# Side-chain replacements in an antibody Fv designed against a Clostridium helix-turn-helix protein

The target was the helix-turn-helix conjugative transposon-like domain-containing protein from Clostridium.

Target sequence, possibly a single domain (residues cited without a prefix): MISLYEFIKRAKFGDKESLEYLILKFKPIIGSISRRLNMEYAKTDMIIFFIELVKNMNIDNIKNLSDGALVKYIRKIST

Starting Fv (heavy chain H:, light chain L:, each numbered sequentially): VH: EVQLLESGGGLVQPGGSLRLSCAASGFTFSSYAMSWVRQAPGKGLEWVSAIFLGGSIIYYADSVKGRFTISRDNSKNTLYLQMNSLRAEDTAVYYCAKEPFGEKYFDFWGQGTLVTVSS VL: DIQMTQSPSSLSASVGDRVTITCRASQSIYDNLNWYQQKPGKAPKLLIYAADKLQSGVPSRFSGSGSGTDFTLTISSLQPEDFATYYCQQTDTSPSTFGQGTKVEIK

The two are predicted to dock like this:
């Protein structure tokens, strides 16, 4: 099974399949961010925010994190 | 009905090569990640390799890295495992297995194909 | 690699018994744990995913629990078709790894 780190790394460097996987996997968190910000933002704007968050991740800092640890990390930095 | 059917197993000498195939039907093959999982006789399950939708995202267990090559042909609904430099410890039933999209479990498995590596 | 240790390695039980199988991970895997059933000469069949989620078509007598390092598969009332080997699988850390299996036999 392919790790969440591998998907993040590939999405950061332009792989569209990896990015689609991440958007689907984190769809509940993306929706939650919209509600917490008392939304003037559409869900499409929050997807753009998530794409930028992935593009700005330091992959060296997360390379040793397990999938569960990465989910916690992504949830933390999305708020 | 989802169906996975492995083929290409057999008897081979140490250092030999073998190519396994898994014919898929009953689902949109190109939309799902696929894996090979093996089981040595009388032993447990060992994950071998995985390949994502388009075939460019690939992972190998360390025990097979550099010797095995996973691939897929989405136009033929077929998963492959090219096994080179075979060793006695590679003797196993080899299963192909399907993941649902976005999830990490095997919802469907093939029947398996036996690979025996013996002098 | 994460080691998955199942207990017991085998057990004997009667139809109608409550059966409990445990799986311990060598480090936290959160809820990233699946359970499979395998009968002789057959491929594994998924029972439980994400520690406690029942796969479609699996009888409700099967349930899963746990998080972190300690996980349990429970069969509330063992049926004749449940005599099989059961495997846990962690999917938190690559490579994904399986427990050694628990064989459930007729008493």
């Amino acid at each position: 099974m392919i790790s969440l780190y591998e998907f993040i790394k590939r999405a950061k460097f332009g792989d569209k399949e990896s990015l689609e996987y991440l958007i689907l996997k984190f769809k509940p968190i993306i929706g939650s961010i919209s509600r917490r910000l008392n939304m003037e933002y559409a869900k499409t704007d929050m997807i753009i925010f998530f794409i930028e968050l992935v593009k700005n991740m330091n992959i060296d800092n997360i390379k040793n994190l397990s999938d569960g640890a990465l989910v916690k990390y992504i949830r933390k930095i999305s708020t | 009905e989802v169906q996975l059917l492995e083929s290409g197993g057999g008897l081979v000498q140490p250092g030999g090569s073998l190519r396994l195939s898994c014919a898929a039907s009953g689902f949109t093959f190109s939309s799902y990640a696929m894996s090979w999982v093996r089981q040595a006789p009388g032993k447990g399950l060992e994950w071998v390799s995985a390949i994502f939708l388009g075939g460019s995202i690939i992972y190998y267990a360390d025990s097979v890295k550099g010797r095995f090559t996973i691939s897929r042909d989405n136009s033929k609904n077929t998963l492959y495992l090219q096994m080179n430099s075979l060793r006695a410890e590679d003797t196993a039933v080899y299963y192909c297995a399907k993941e649902p999209f976005g999830e990490k479990y095997f919802d469907f498995w093939g029947q398996g194909t036996l690979v025996t590596v013996s002098s | 690699d994460i080691q998955m240790t199942q207990s017991p390695s085998s057990l004997s039980a009667s139809v109608g018994d409550r059966v409990t199988i445990t799986c311990r991970a060598s480090q936290s895997i959160y809820d990233n744990l699946n359970w499979y059933q395998q009968k002789p000469g057959k491929a594994p069949k998924l029972l439980i995913y994400a520690a406690d989620k029942l796969q479609s078509g699996v009888p409700s007598r099967f349930s899963g629990s746990g998080s972190g390092t300690d996980f349990t598969l429970t069969i509330s009332s063992l049926q004749p078709e449940d005599f099989a080997t059961y495997y846990c699988q962690q999917t938190d850390t690559s490579p994904s790894t399986f427990g050694q299996g628990t064989k459930v036999e007729i008493k």

All structures were predicted, and every effect came from comparing modelled interfaces rather than from measurement.

## Step 1. H:Gly54 and L:Thr91

The variant with tyrosine in place of H:Gly54 and isoleucine in place of L:Thr91 was dropped, being predicted to bind worse than the starting design, which remained the reference. In CDR-H2, the tyrosine kept the backbone hydrogen bond to Glu17 and added packing against it, while H:Leu53 gained a backbone bond to the same glutamate. In CDR-L3, isoleucine touched Met1 as threonine had. These contacts did not explain the decline.

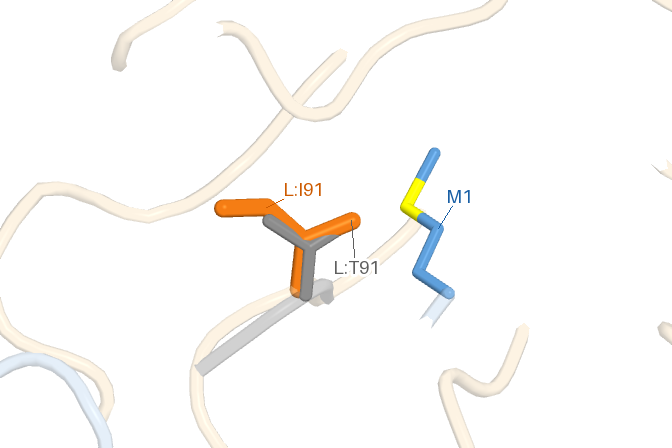
Isoleucine in place of L:Thr91 beside Met1, with the old side chain gray, the new one orange and target residues blue. Each close-up shows one of several predicted models, with close polar atoms joined by dashes; the text follows the consensus of the predictions, so the two can differ.

## Step 2. L:Tyr30

Carrying histidine in place of L:Tyr30, the binder was expected to attach far less firmly, and the tyrosine was retained. Both rings lay against Gly68, Ala69 and Lys72 from this CDR-L1 position. Glycine and alanine leave a shallow surface on a helix, which the larger, less polar tyrosine ring may have covered better.

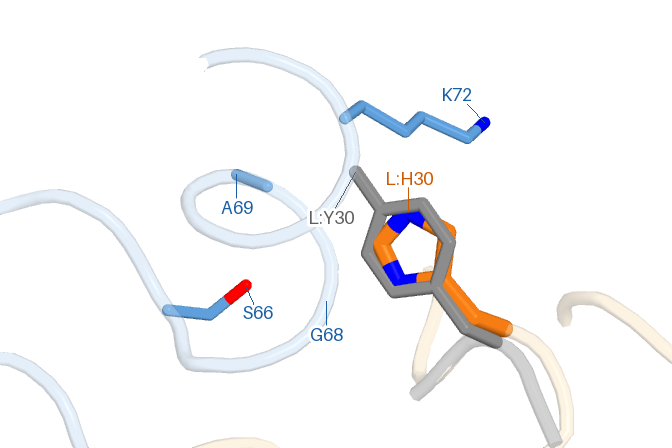
Histidine in place of L:Tyr30, with Ser66, Gly68, Ala69 and Lys72.

## Step 3. H:Gly54 and H:Gly102

According to the prediction, the variant with serine in place of H:Gly54 and alanine in place of H:Gly102 bound better, and it became the reference. Serine preserved the backbone hydrogen bond to Glu17 and added one through its hydroxyl. In CDR-H3, glycine had only grazed Tyr21, whereas alanine nestled against Tyr21, Leu24 and Lys25. Elsewhere, H:Leu53 gained packing with Glu17, and H:Ile57 with Phe7. Small side chains plausibly filled gaps and steadied the loops, although neither replacement could be credited separately.

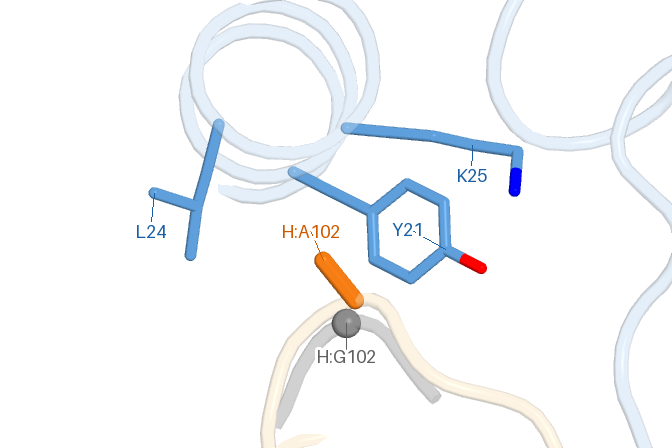
Alanine in place of H:Gly102, with Tyr21, Leu24 and Lys25.

## Step 4. L:Asp92

The variant with leucine in place of L:Asp92 was discarded, its predicted binding being far worse. This CDR-L3 aspartate had hydrogen-bonded to Ser66 and the Gly68 backbone, and its own backbone had bonded to that of Asp67. A carboxylate suits the start of a helix, where backbone amides lack partners. Leucine's side chain cannot accept such bonds, a likely cause, although the variant could not be placed reliably on the target.

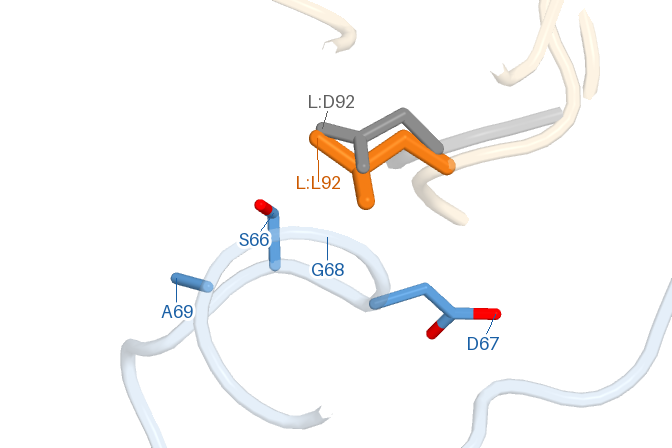
Leucine in place of L:Asp92, overlaid on the earlier design's pose, with Ser66, Asp67, Gly68 and Ala69.

## Step 5. L:Asn32 and L:Gln89

With serine in place of L:Asn32 and leucine in place of L:Gln89, the binder was expected to hold far less firmly, and neither was kept. The original residues, in CDR-L1 and CDR-L3, had only brushed Gly68 and Met1 respectively, and their successors made no consistent contact. However, H:Phe101 lost Glu20 and Tyr21, and H:Ala102 lost Leu24, suggesting that one or both light-chain residues helped to position CDR-H3.

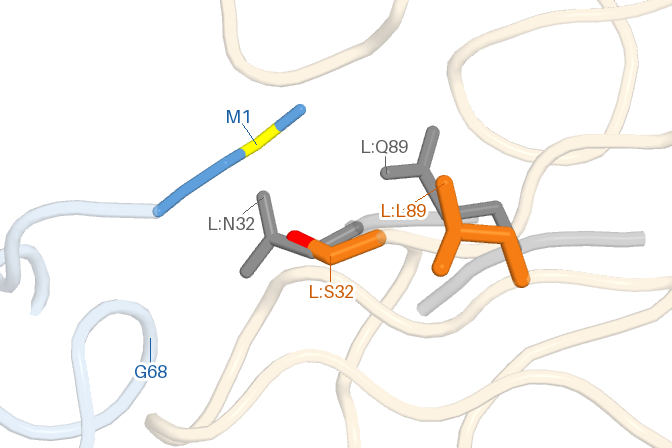
Serine in place of L:Asn32 and leucine in place of L:Gln89, with Met1 and Gly68.

## Step 6. H:Ile57

In the prediction, threonine in place of H:Ile57 gave worse binding than the reference and was rejected. The CDR-H2 isoleucine had rested against Ile2, Phe7 and Arg10. Threonine kept Ile2 and Arg10, reached Glu6 and hydrogen-bonded to Arg10, but lost Phe7. The polar bond apparently did not repay the loss of hydrophobic packing.

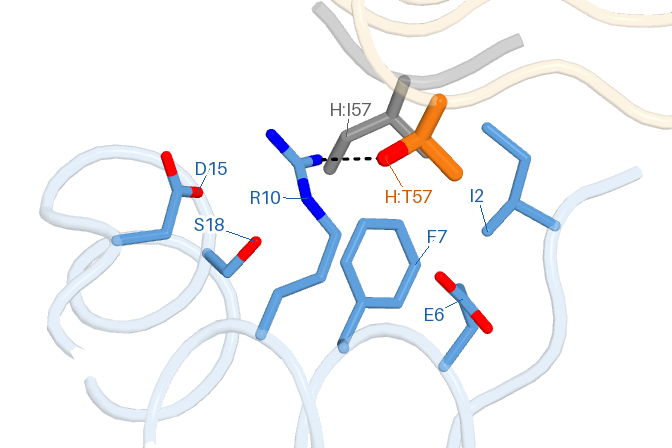
Threonine in place of H:Ile57, with Ile2, Glu6, Phe7 and Arg10.

## Step 7. L:Gln89

The variant with arginine in place of L:Gln89 was dropped for far worse computed binding. Glutamine had scarcely reached Met1, and the arginine variant had no dependable bound arrangement. This position usually faces the junction of the two variable domains, where a long, charged side chain may have been hard to accommodate.

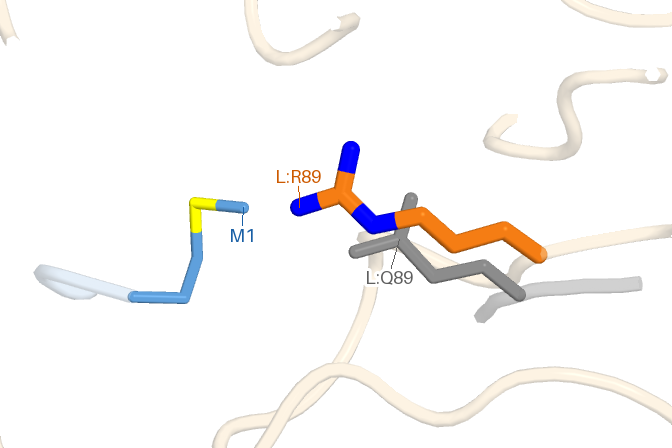
Arginine in place of L:Gln89, with Met1.

## Step 8. H:Phe106

Carrying methionine in place of H:Phe106, the binder was predicted to attach less firmly, so phenylalanine stayed. Both CDR-H3 residues contacted Met1, leaving no lost partner to explain the result. A rigid ring perhaps enclosed the target's methionine better than a flexible chain did.

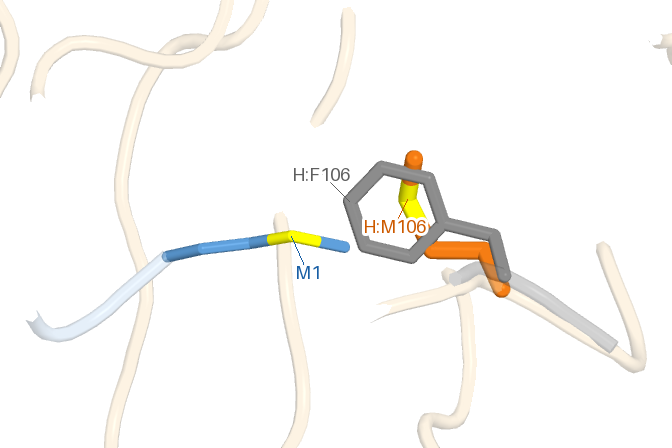
Methionine in place of H:Phe106, with Met1.

## Step 9. H:Lys104

As modelled, the variant with asparagine in place of H:Lys104 bound far worse than the reference and was set aside. The CDR-H3 lysine had lain against Met1, hydrogen-bonded to the Ile2 backbone and formed a salt bridge with Asp67. Asparagine kept only Met1, and was probably too short, as well as lacking the charge, to link these two target segments. H:Leu53 also lost Glu17, and L:Tyr30 lost Lys72.

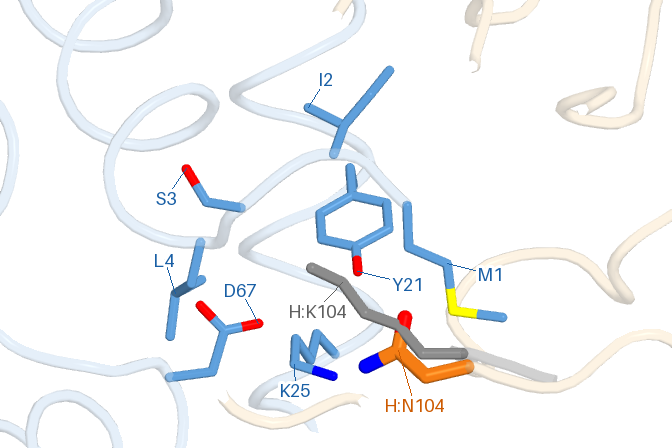
Asparagine in place of H:Lys104, with target residues including Met1, Ile2 and Asp67.

## Step 10. L:Tyr30

The variant with aspartate in place of L:Tyr30 was rejected, with far weaker binding predicted. Aspartate formed a salt bridge with Lys72 but gave up the ring's packing across Gly68, Ala69 and Lys72. Heavy-chain contacts with Glu17, Glu20 and Leu24 were also lost. Together with step 2, this suggested that covering the helix surface mattered more than pairing its charge.

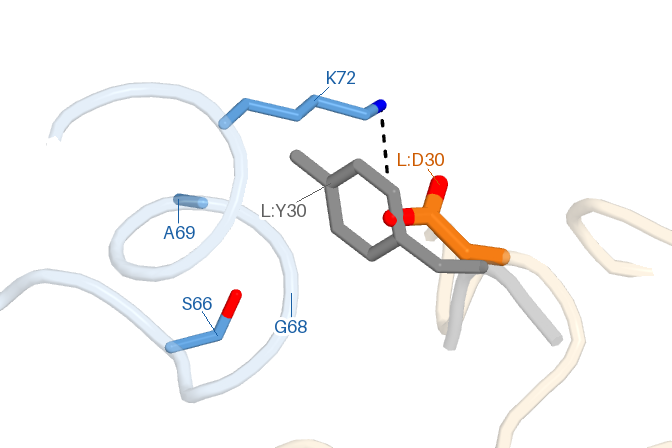
Aspartate in place of L:Tyr30, with Ser66, Gly68, Ala69 and Lys72.

## Step 11. H:Ala102 and L:Gln89

With methionine in place of H:Ala102 and tryptophan in place of L:Gln89, the binder was expected to attach less firmly, and the reference stood. Methionine met Tyr21, Leu24 and Lys25 as alanine had, and tryptophan made fuller contact with Met1. Yet H:Phe52 lost Ile2, H:Leu53 lost Glu17 and H:Phe101 lost Glu20. Extra bulk at either site may have displaced the loops.

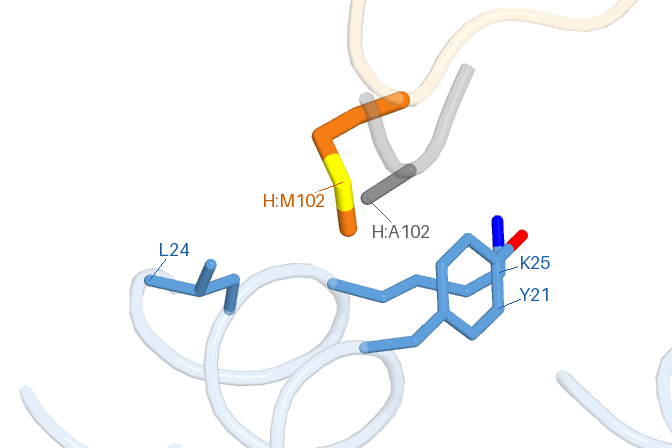
Methionine in place of H:Ala102, with Tyr21, Leu24 and Lys25.

## Step 12. H:Phe101

According to the prediction, the variant with lysine in place of H:Phe101 bound better, and it became the reference. In CDR-H3, phenylalanine had touched Glu20, Tyr21 and Leu24, whereas lysine touched only Leu24, so packing did not explain the gain. A positive charge near Glu17 and Glu20 may have helped, although no salt bridge appeared.

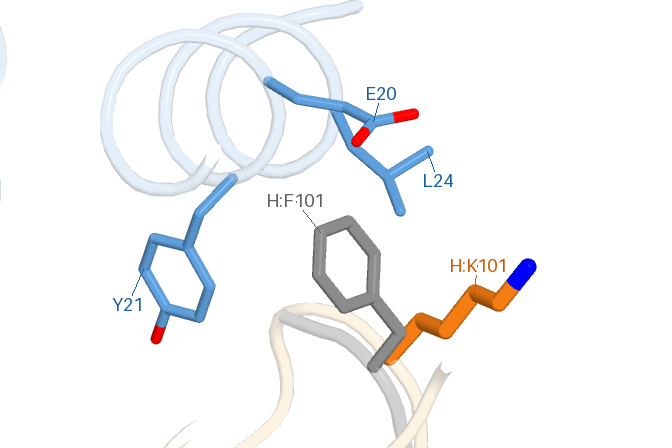
Lysine in place of H:Phe101, with Glu20, Tyr21 and Leu24.

## Step 13. L:Thr93

The variant with lysine in place of L:Thr93 showed no clear gain or loss in predicted binding and was not adopted. Threonine had only skimmed Ser66, and lysine found no steady partner, consistent with a peripheral position in CDR-L3.

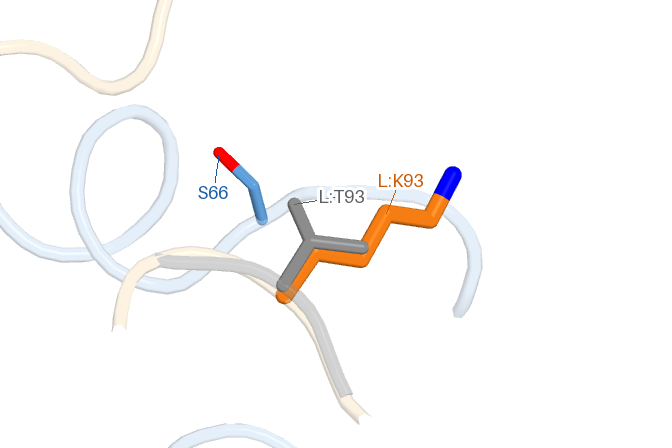
Lysine in place of L:Thr93, with Ser66.

## Step 14. H:Lys104 and L:Tyr30

Carrying threonine in place of H:Lys104 and glycine in place of L:Tyr30, the binder was expected to attach far less firmly and was discarded. Its placement was too uncertain to assign contacts. The pair removed both the lysine linking Met1, Ile2 and Asp67 and the ring covering Gly68 and Ala69. Earlier steps suggested that either loss could be costly.

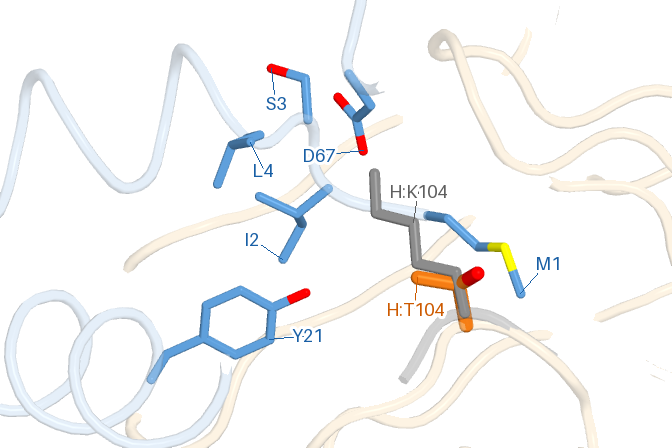
Threonine in place of H:Lys104, overlaid on the earlier design's pose, with target residues including Met1, Ile2 and Asp67.

## Step 15. H:Phe52 and L:Tyr30

As computed, valine in place of H:Phe52 with isoleucine in place of L:Tyr30 gave far worse binding than the reference, and both were dropped. In CDR-H2, valine kept Ile2, Phe7 and Glu17 but no longer reached Tyr21. Isoleucine touched Gly68 and Lys72 instead of Gly68 and Ala69. H:Leu53 gained a backbone hydrogen bond to Glu17, while L:Ser94 lost its bond to the Met1 backbone. Reduced aromatic coverage was a plausible cause, but the two effects could not be separated.

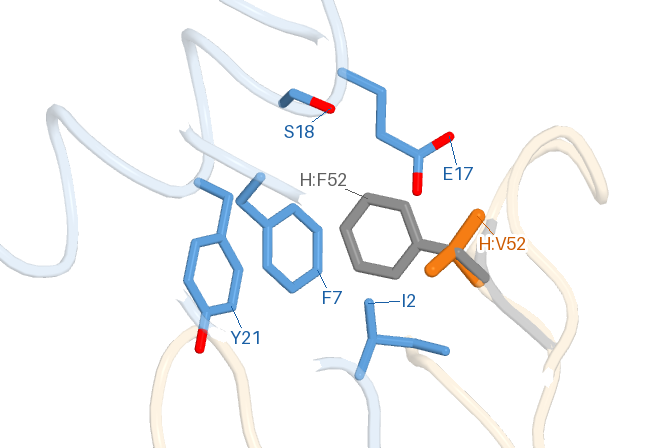
Valine in place of H:Phe52, with Ile2, Phe7, Glu17, Ser18 and Tyr21.

## Step 16. H:Leu53

The variant with histidine in place of H:Leu53 was predicted to bind about as well as the reference, which was retained. Both CDR-H2 residues leaned on Glu17. H:Ser56 gained hydrogen bonds to Arg10 and Glu17, and H:Ile57 reached Glu6, but L:Ser94 lost its bond to the Met1 backbone. These changes may have offset one another.

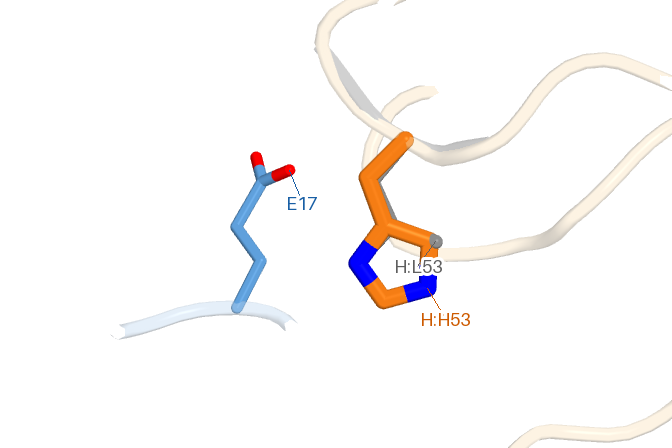
Histidine in place of H:Leu53, with Glu17.

## Final design

The best design was that of step 12, with serine in place of H:Gly54, lysine in place of H:Phe101 and alanine in place of H:Gly102. It was predicted to bind far better than the starting Fv, and its interface was modelled with confidence.

Final sequence: VH: EVQLLESGGGLVQPGGSLRLSCAASGFTFSSYAMSWVRQAPGKGLEWVSAIFLSGSIIYYADSVKGRFTISRDNSKNTLYLQMNSLRAEDTAVYYCAKEPKAEKYFDFWGQGTLVTVSS VL: DIQMTQSPSSLSASVGDRVTITCRASQSIYDNLNWYQQKPGKAPKLLIYAADKLQSGVPSRFSGSGSGTDFTLTISSLQPEDFATYYCQQTDTSPSTFGQGTKVEIK

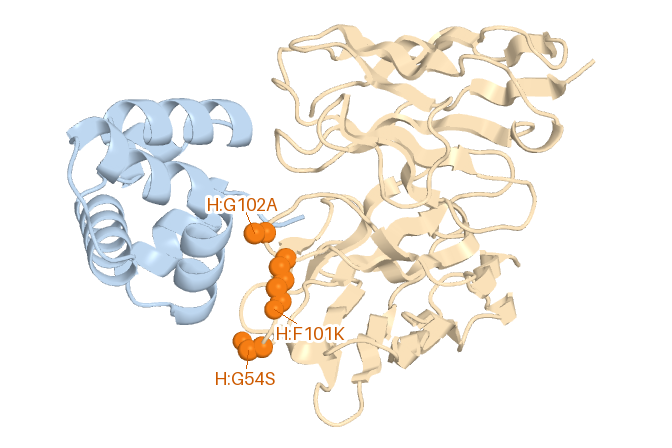
The whole final complex, with the target pale blue, the binder pale orange and side chains that differ from the start as orange spheres.

## What the predictions favored

The predictions favored enclosing the target's Met1 with H:Glu99, H:Lys104, L:Thr91 and an aromatic H:Phe106, with the long, positive H:Lys104 also reaching Ile2 and Asp67. Around Ser66 to Ala69, they favored a hydrogen-bond acceptor at L:Asp92 and a broad ring at L:Tyr30. The Ile2 and Phe7 patch suited hydrophobic H:Ile57 and probably aromatic H:Phe52. Along the helix from Glu17 to Lys25, the preferred residues were H:Lys101 and the small H:Ser54 and H:Ala102, the last two introduced only together.

H:Leu53 and L:Thr93 each tolerated the one replacement tried. The predictions argued against trading packing for an isolated polar bond, shortening H:Lys104, making L:Asp92 hydrophobic or disturbing L:Gln89. Bulky residues at H:54 and H:102 also fared poorly, although each was tested only alongside another replacement.